Substitutions in a nanobody against Mucilaginibacter shikimate kinase

Target, shikimate kinase from Mucilaginibacter (possibly a single domain of it): MKIFIIGFMGCGKTTWGRKLANHLGFEFMDLDHVFEAKAGMPITEYFTANGQDAFREMESSILKETDYPENVVVSTGGGLPCFFDNMTWMNANGQSLYIKLSPKTLAERLDKGKTTRPLF

Starting binder, a 116-residue nanobody (VHH): QVQLVESGGGLVQPGGRLRLSCAASGFTSAPIIMQWYRQSPGTERELVAAILVKDGLTDYGDSVKGRFTISRDNAKTTVYLEMNSLKPEDTATYYCSAYYNFRNYWGRGTQVTVSS

This is the structural model for those sequences.
Amino acid sequence: MKIFIIGFMGCGKTTWGRKLANHLGFEFMDLDHVFEAKAGMPITEYFTANGQDAFREMESSILKETDYPENVVVSTGGGLPCFFDNMTWMNANGQSLYIKLSPKTLAERLDKGKTTRPLF
Amino acid sequence: QVQLVESGGGLVQPGGRLRLSCAASGFTSAPIIMQWYRQSPGTERELVAAILVKDGLTDYGDSVKGRFTISRDNAKTTVYLEMNSLKPEDTATYYCSAYYNFRNYWGRGTQVTVSS
Repeated sequence: MKIFIIGFMGCGKTTWGRKLANHLGFEFMDLDHVFEAKAGMPITEYFTANGQDAFREMESSILKETDYPENVVVSTGGGLPCFFDNMTWMNANGQSLYIKLSPKTLAERLDKGKTTRPLF
Repeated sequence: QVQLVESGGGLVQPGGRLRLSCAASGFTSAPIIMQWYRQSPGTERELVAAILVKDGLTDYGDSVKGRFTISRDNAKTTVYLEMNSLKPEDTATYYCSAYYNFRNYWGRGTQVTVSS
């Protein structure tokens, strides 16, 4: 069982994800950490050097290509559900759990430019 | 049979207060997560507040942070939403949700109207 945590835009997603995993007896993964390990640099540095398109393509590849444990809670980046077919993929390969914002609300914030910085 | 029943909605003036309750029955153990959502006509449901029931860890939507407080009864599966400094924008149907046994359960909702 894969449980993807969606909707967080701040530091709370790791805390919620770890505690949820502990309650379920599941492993915990943070896709931002997987990204940084694969990229060899912090996400902010990667984004600055390569731009949003490259970041989102790599983020989507990491989502779909990571070798997940059988039972895992996965924390996702705040903007991840808004790009490509990521939301469709997560619903086909696991269960999505909304903690703060729906993918549609996240996409609306990105489109309106009301966020002063990119969603990670 | 699992059932969630919201209560405490009503008409209130701007700046007012309300307390919503969500009574849960039919669960053999406490749900892992309980949440409040709201929905206005023609929109998607918006997450208002969430609680990790056993830990007490909470989170809130940005538009209600600092004004609303989610809490629960330790011995029961009742969850509350204390709503302070209410605004017309808070007008919506409020739904209780529970994540239990890898499923999401929903109540029927209670109406909150903030109007002069």

Residues are numbered sequentially along each chain, not by an antibody scheme. All structures and binding outcomes described here were computed rather than measured.

The site on the target included a helical stretch carrying Trp16, Lys19, Leu20, His23 and Leu24, the strand residues Met1, Ile3, Gln95, Leu97 and Tyr98, and the loop residues Phe8, Phe26, Ile99 and Lys100. In the starting model, the binder's CDR1 and CDR2 lay against the helix, while its CDR3 reached the strands. Gln35 and Tyr37 of the binder hydrogen-bonded to the backbone of target Tyr98, and its Asp55 and Asp62 formed salt bridges with target Lys19 and Arg109, respectively.

Round 1. The L57I variant showed much poorer predicted binding than the starting design. Leu57, in the binder's CDR2, had rested against target Trp16 and the side chain of Lys19. With isoleucine there, the complex could not be modelled reliably, so the new contacts were unknown. The two residues are equally large, but isoleucine branches closer to the backbone, which suggested that shape mattered here as well as hydrophobicity. Leucine was retained.

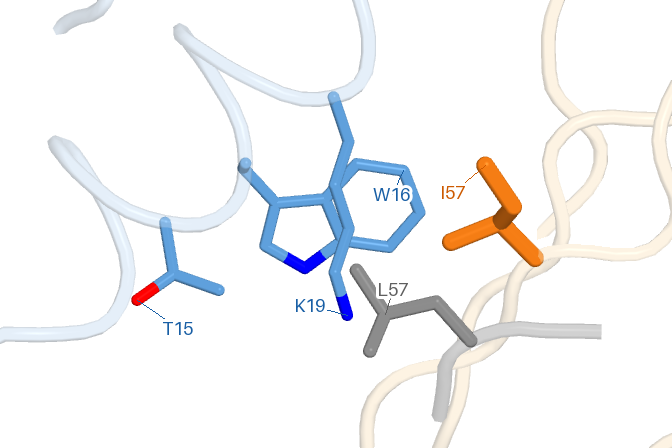
L57I beside target Thr15, Trp16 and Lys19, with the old side chain in gray, the new one in orange and the target's residues in blue. Only one of the repeated predictions is pictured each time, with dashes for its possible hydrogen bonds; the description keeps to bonds found in a majority of the models.

Round 2. With I32F introduced into CDR1, the predicted affinity for the target fell sharply. The binder's Ile32 had made a hydrophobic contact with target Leu24, and the phenylalanine variant yielded no trustworthy placement on the target. A large, rigid ring may have been too much for the space beside the helix. The starting design remained the best design so far.

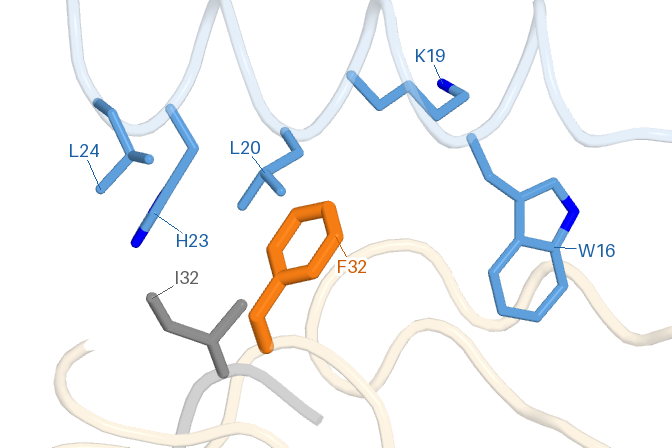
I32F with target Trp16, Lys19, Leu20, His23 and Leu24.

Round 3. The I32D variant, also built from the starting design, was predicted to be a far weaker binder. Again no dependable complex emerged. Aspartate would have set a charge against target Leu24, which can offer it neither a hydrogen bond nor a countercharge in place of water. Together with round 2, this pointed to a preference for a nonpolar side chain of moderate size, and Ile32 stayed.

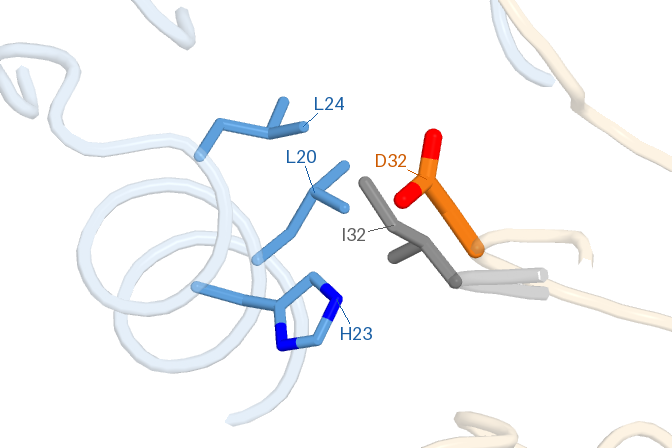
I32D with target Leu20, His23 and Leu24.

Round 4. The Y99W variant showed much better predicted binding. In the binder's CDR3, Tyr99 had hydrogen-bonded to target Gln95 and lain against Gln95 and Leu97. Tryptophan preserved these interactions and also reached target Ile3 and Leu24. Its broader ring system probably covered more of the hydrophobic patch between strands and helix while still supplying a polar group for Gln95. This variant became the best design so far.

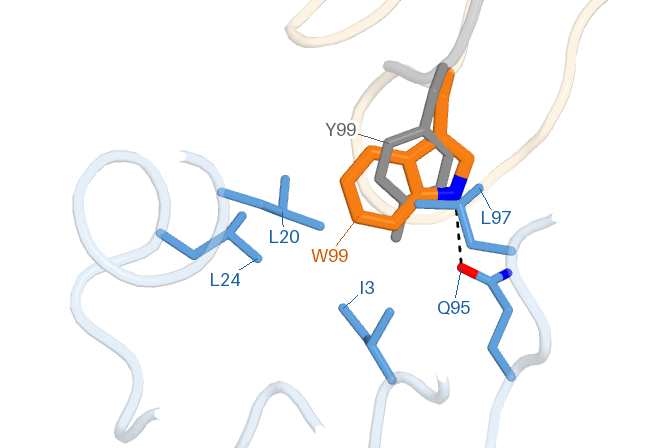
Y99W among target Ile3, Leu20, Leu24, Gln95 and Leu97.

Round 5. With T58A introduced into CDR2, the predicted affinity held roughly steady. The binder's Thr58 had only grazed target Trp16, and alanine did the same. The threonine's hydroxyl and methyl groups seemed to contribute little to the interface. The substitution was not kept at this stage.

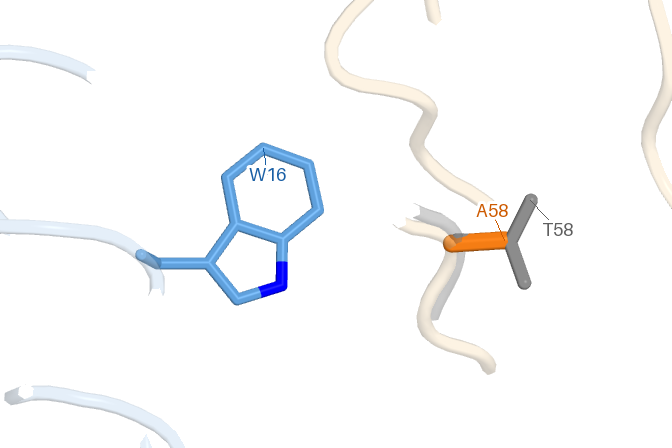
T58A near target Trp16.

Round 6. The F102N variant was built from the best design so far and was predicted to bind far more weakly. Phe102 of the binder's CDR3 had sat in a hydrophobic cluster formed by target Met1, Ile3, Leu24 and Phe26, with its backbone hydrogen-bonded to Gln95. The asparagine variant could not be positioned with confidence. A small polar amide would be a poor replacement for a ring in such surroundings, which likely explained the loss. Phenylalanine was retained.

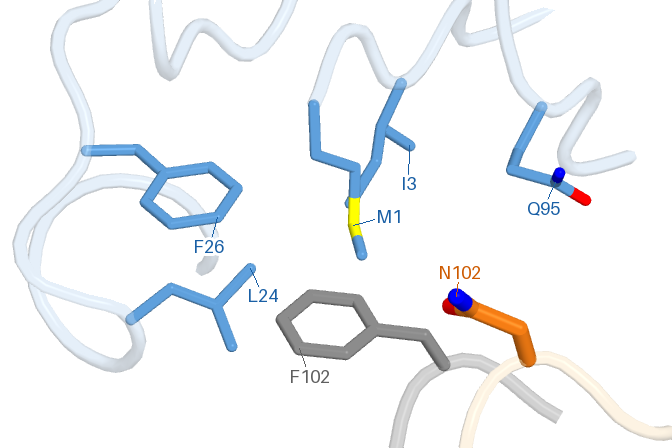
F102N with target Met1, Ile3, Leu24, Phe26 and Gln95.

Round 7. The A50S variant showed better predicted binding. Ala50, in the binder's CDR2, had touched target Trp16. Serine kept that contact, reached target Ile99 and hydrogen-bonded to its backbone, while the binder's framework residue Leu47 gained a contact with target Tyr98. The hydroxyl probably helped by satisfying a backbone polar group while adding very little bulk. A50S joined Y99W in the best design so far.

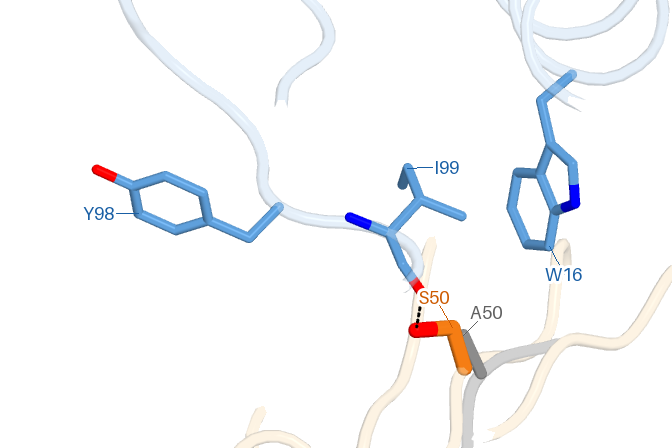
A50S with target Trp16, Tyr98 and Ile99.

Round 8. With T58A/D59E introduced into CDR2, the predicted affinity rose. The binder's position 58 remained only marginally in touch with target Trp16. Asp59 had contacted target Trp16 and Lys100, forming a salt bridge with the latter, whereas the longer Glu59 gave up Lys100 and lay against Phe8, Trp16 and Ile99. The binder's Leu57 also exchanged a contact with target Thr15 for one with Lys19. Since T58A alone had made little difference in round 5, D59E was the likelier source of the gain, although it was never tried alone. The added packing may have outweighed the salt bridge, as ion pairs exposed to water are often worth little. Both substitutions were carried forward.

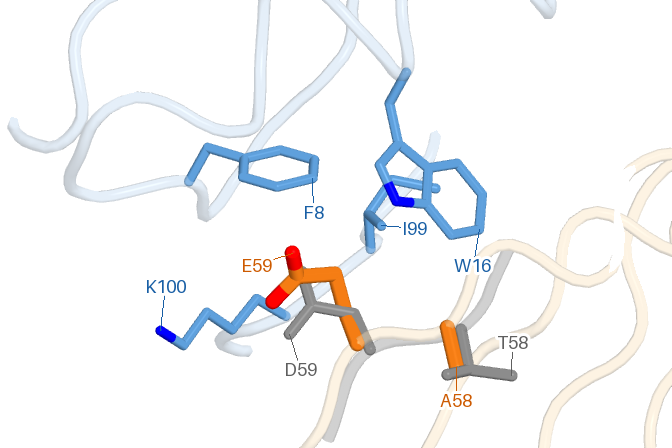
T58A/D59E with target Phe8, Trp16, Ile99 and Lys100.

Round 9. The L57N variant was predicted to be a much weaker binder than the best design so far. Asparagine still touched target Lys19 and even formed a hydrogen bond with it, but it lost the contact that leucine had made with Trp16. Elsewhere, the binder's Ile32 came away from target Leu24. The new hydrogen bond apparently could not pay for the lost hydrophobic contacts. As in round 1, leucine seemed to have the better fit against Trp16, and it was kept.

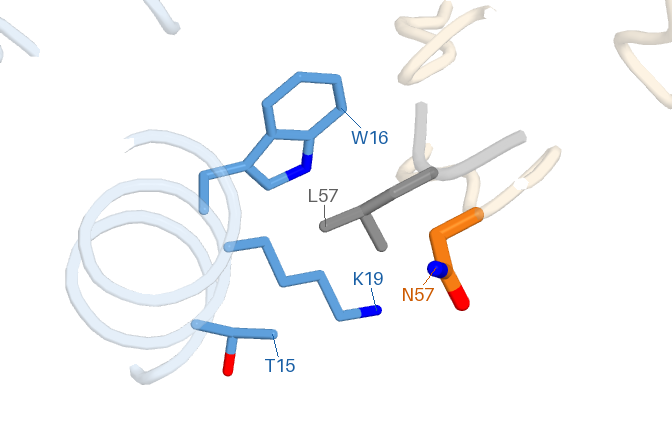
L57N beside target Thr15, Trp16 and Lys19.

Round 10. The W99L variant showed far poorer predicted binding, and its arrangement on the target was left uncertain. The binder's Trp99 had spanned target Ile3, Leu24, Gln95 and Leu97. Leucine is also hydrophobic, but it is much smaller and its side chain cannot hydrogen-bond to Gln95. Either shortcoming could have been responsible. Tryptophan stayed.

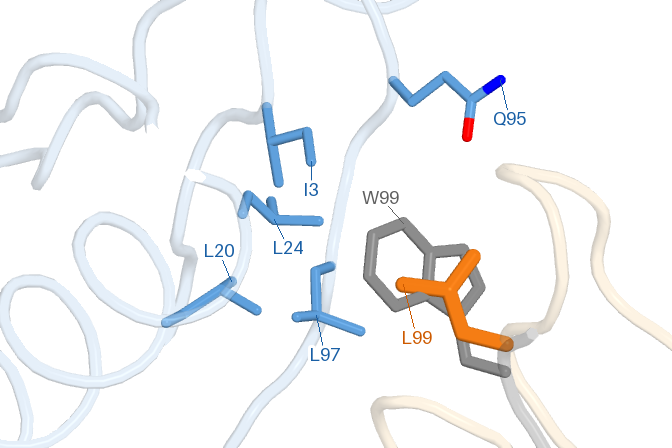
W99L among target Ile3, Leu20, Leu24, Gln95 and Leu97.

Round 11. With L57Y/F102I introduced, the predicted affinity fell steeply. In CDR2, Tyr57 kept leucine's contacts with target Trp16 and Lys19 and added Thr15. In CDR3, Ile102 kept the backbone hydrogen bond to target Gln95 and the contact with Met1, but no longer reached Ile3, Leu24 or Phe26. The binder's Glu59 gained a salt bridge with target Lys100, and its Asp55 stopped packing against Lys19. The vacated hydrophobic cluster was a plausible cause, in line with round 6, but the two substitutions were not tested separately. Neither was adopted.

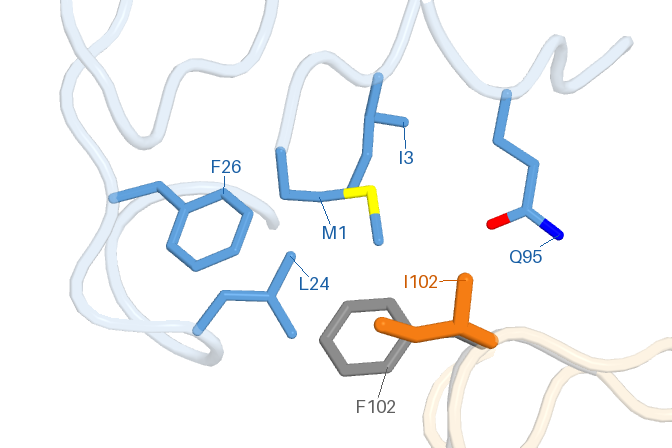
F102I with target Met1, Ile3, Leu24, Phe26 and Gln95.

Round 12. The S50Q/L52T variant, with both substitutions in CDR2, was predicted to be by far the weaker binder. No reliable complex was obtained. The binder's Ser50 had hydrogen-bonded to the backbone of target Ile99, and its Leu52 had lain across target Trp16, Lys19 and His23. Glutamine may have been too long for the serine's niche, and threonine too short and polar to cover the helix. Their separate effects were unknown, and the best design so far was unchanged.

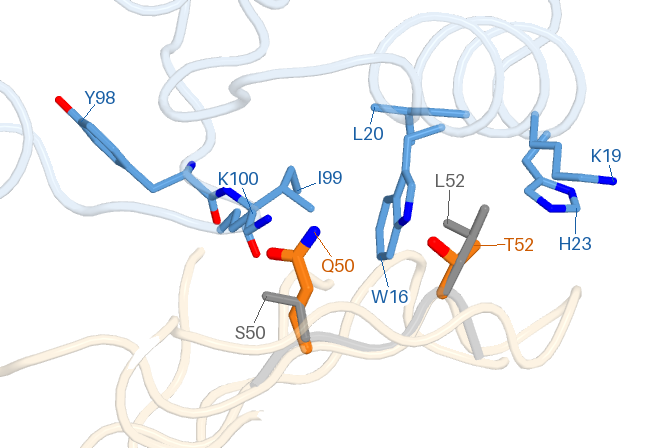
S50Q/L52T laid onto the earlier design's pose, with target Trp16, Lys19, Leu20, His23, Tyr98, Ile99 and Lys100.

Round 13. The L52A/W99F variant showed much poorer predicted binding and gave no credible model of the complex. Alanine removed most of the CDR2 side chain that had covered target Trp16, Lys19 and His23. Phenylalanine kept an aromatic ring in CDR3, but a smaller one with no polar group for target Gln95. Either loss might have sufficed, so this round could not show whether phenylalanine alone would be tolerated at the binder's position 99. Both substitutions were discarded.

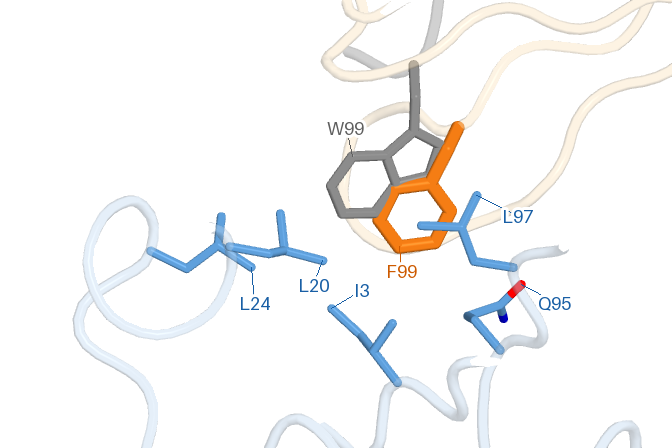
W99F among target Ile3, Leu20, Leu24, Gln95 and Leu97.

Round 14. With W99K/F102L introduced into CDR3, the predicted affinity dropped greatly, and the binding geometry could not be established. The variant lacked both of the rings that had shared target Ile3 and Leu24. Lysine would have brought a charge to a largely nonpolar patch, and leucine offered less surface than phenylalanine for target Met1 and Phe26. The blame could not be divided between them, and Trp99 and Phe102 were retained.

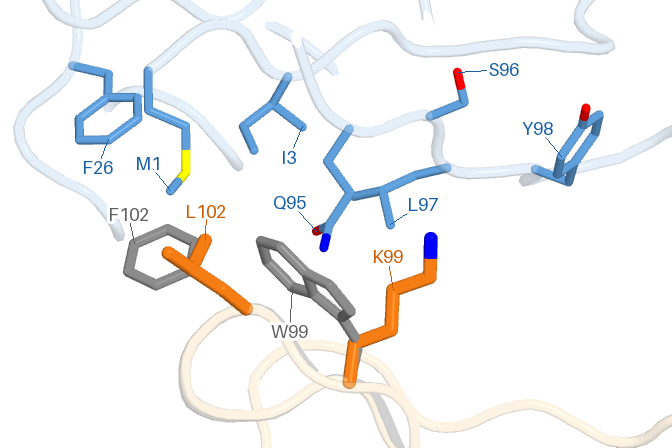
W99K/F102L laid onto the earlier design's pose, with target Met1, Ile3, Phe26, Gln95, Ser96, Leu97 and Tyr98.

Round 15. The I32L variant was predicted to be neither clearly stronger nor clearly weaker than the best design so far. In CDR1, leucine kept isoleucine's contact with target Leu24 and added Leu20 and His23, while the binder's Leu57 lost its contact with target Lys19. These changes may have offset each other. Set beside rounds 2 and 3, the result suggested that this position accepted a medium aliphatic side chain of either shape. Ile32 was left in place.

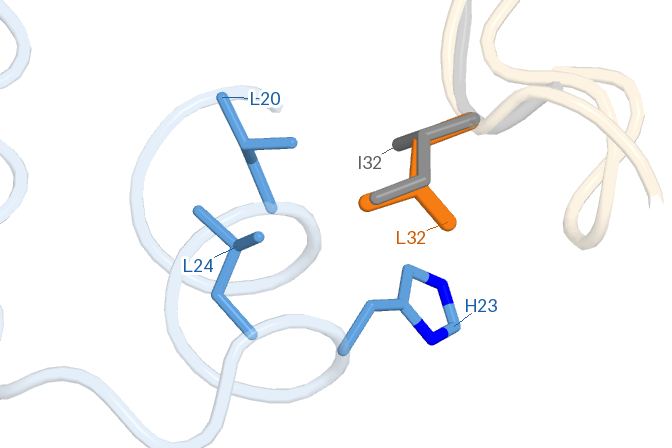
I32L with target Leu20, His23 and Leu24.

Round 16. The S50T variant showed essentially unchanged predicted binding. Like serine, threonine at this CDR2 position touched target Trp16 and Ile99 and hydrogen-bonded to the Ile99 backbone. The binder's Glu59 also gained a hydrogen bond to target Trp16, with no evident benefit. The shared hydroxyl was probably what counted, and the extra methyl group was merely tolerated. Serine was retained.

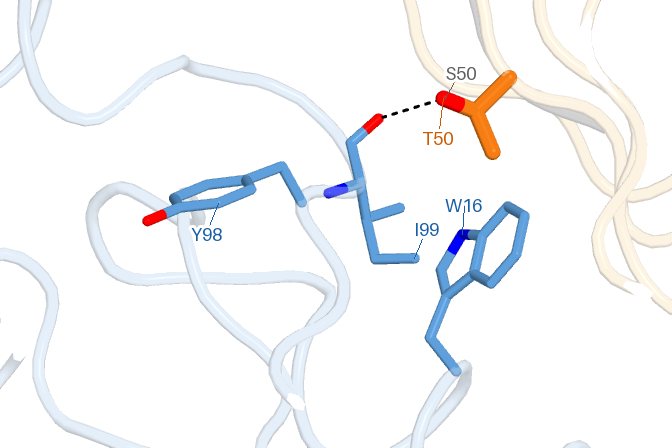
S50T with target Trp16, Tyr98 and Ile99.

The best design overall was the one from round 8, carrying A50S/T58A/D59E/Y99W. It was predicted to bind far better than the starting design, and its interface was modelled with confidence.

Final binder: QVQLVESGGGLVQPGGRLRLSCAASGFTSAPIIMQWYRQSPGTERELVASILVKDGLAEYGDSVKGRFTISRDNAKTTVYLEMNSLKPEDTATYYCSAWYNFRNYWGRGTQVTVSS

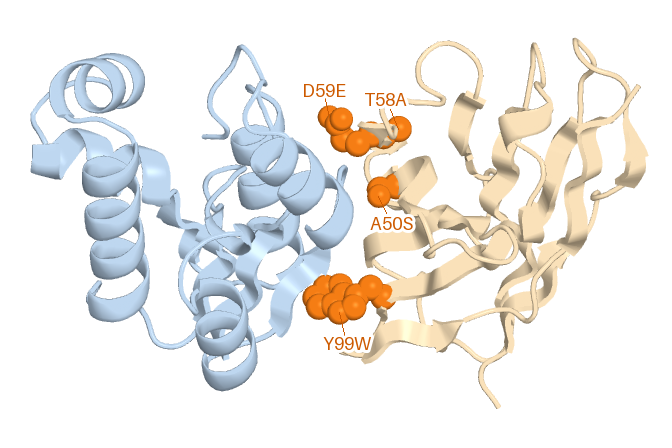
The whole final complex, with the target in pale blue, the binder in pale orange and the side chains that differ from the start as orange spheres.

The predictions favored a binder that covered two hydrophobic areas of this target. The first, formed by target Met1, Ile3, Leu24, Phe26 and Leu97, was best served by large aromatic side chains in CDR3: tryptophan at position 99, which also hydrogen-bonded to target Gln95, and phenylalanine at 102. Nearby, the binder's position 32 did equally well with isoleucine or leucine.

The second area centered on target Trp16. Here the predictions favored leucine at the binder's position 57, a small hydroxyl-bearing residue at 50 to meet the backbone of target Ile99, and probably glutamate at 59. Leucine at 52 also appeared worth keeping, though it was replaced only in pairs of substitutions, while position 58 mattered little. The final model retained the hydrogen bond from binder Gln35 to target Tyr98 and the salt bridges to target Lys19 and Arg109, but their value was not tested.

The predictions argued against smaller or more polar side chains at the binder's positions 99 and 102, an aromatic ring or an acid at 32, and even a close relative of leucine at 57. An added hydrogen bond was favored when it came on top of existing packing, and disfavored when it came at the expense of that packing.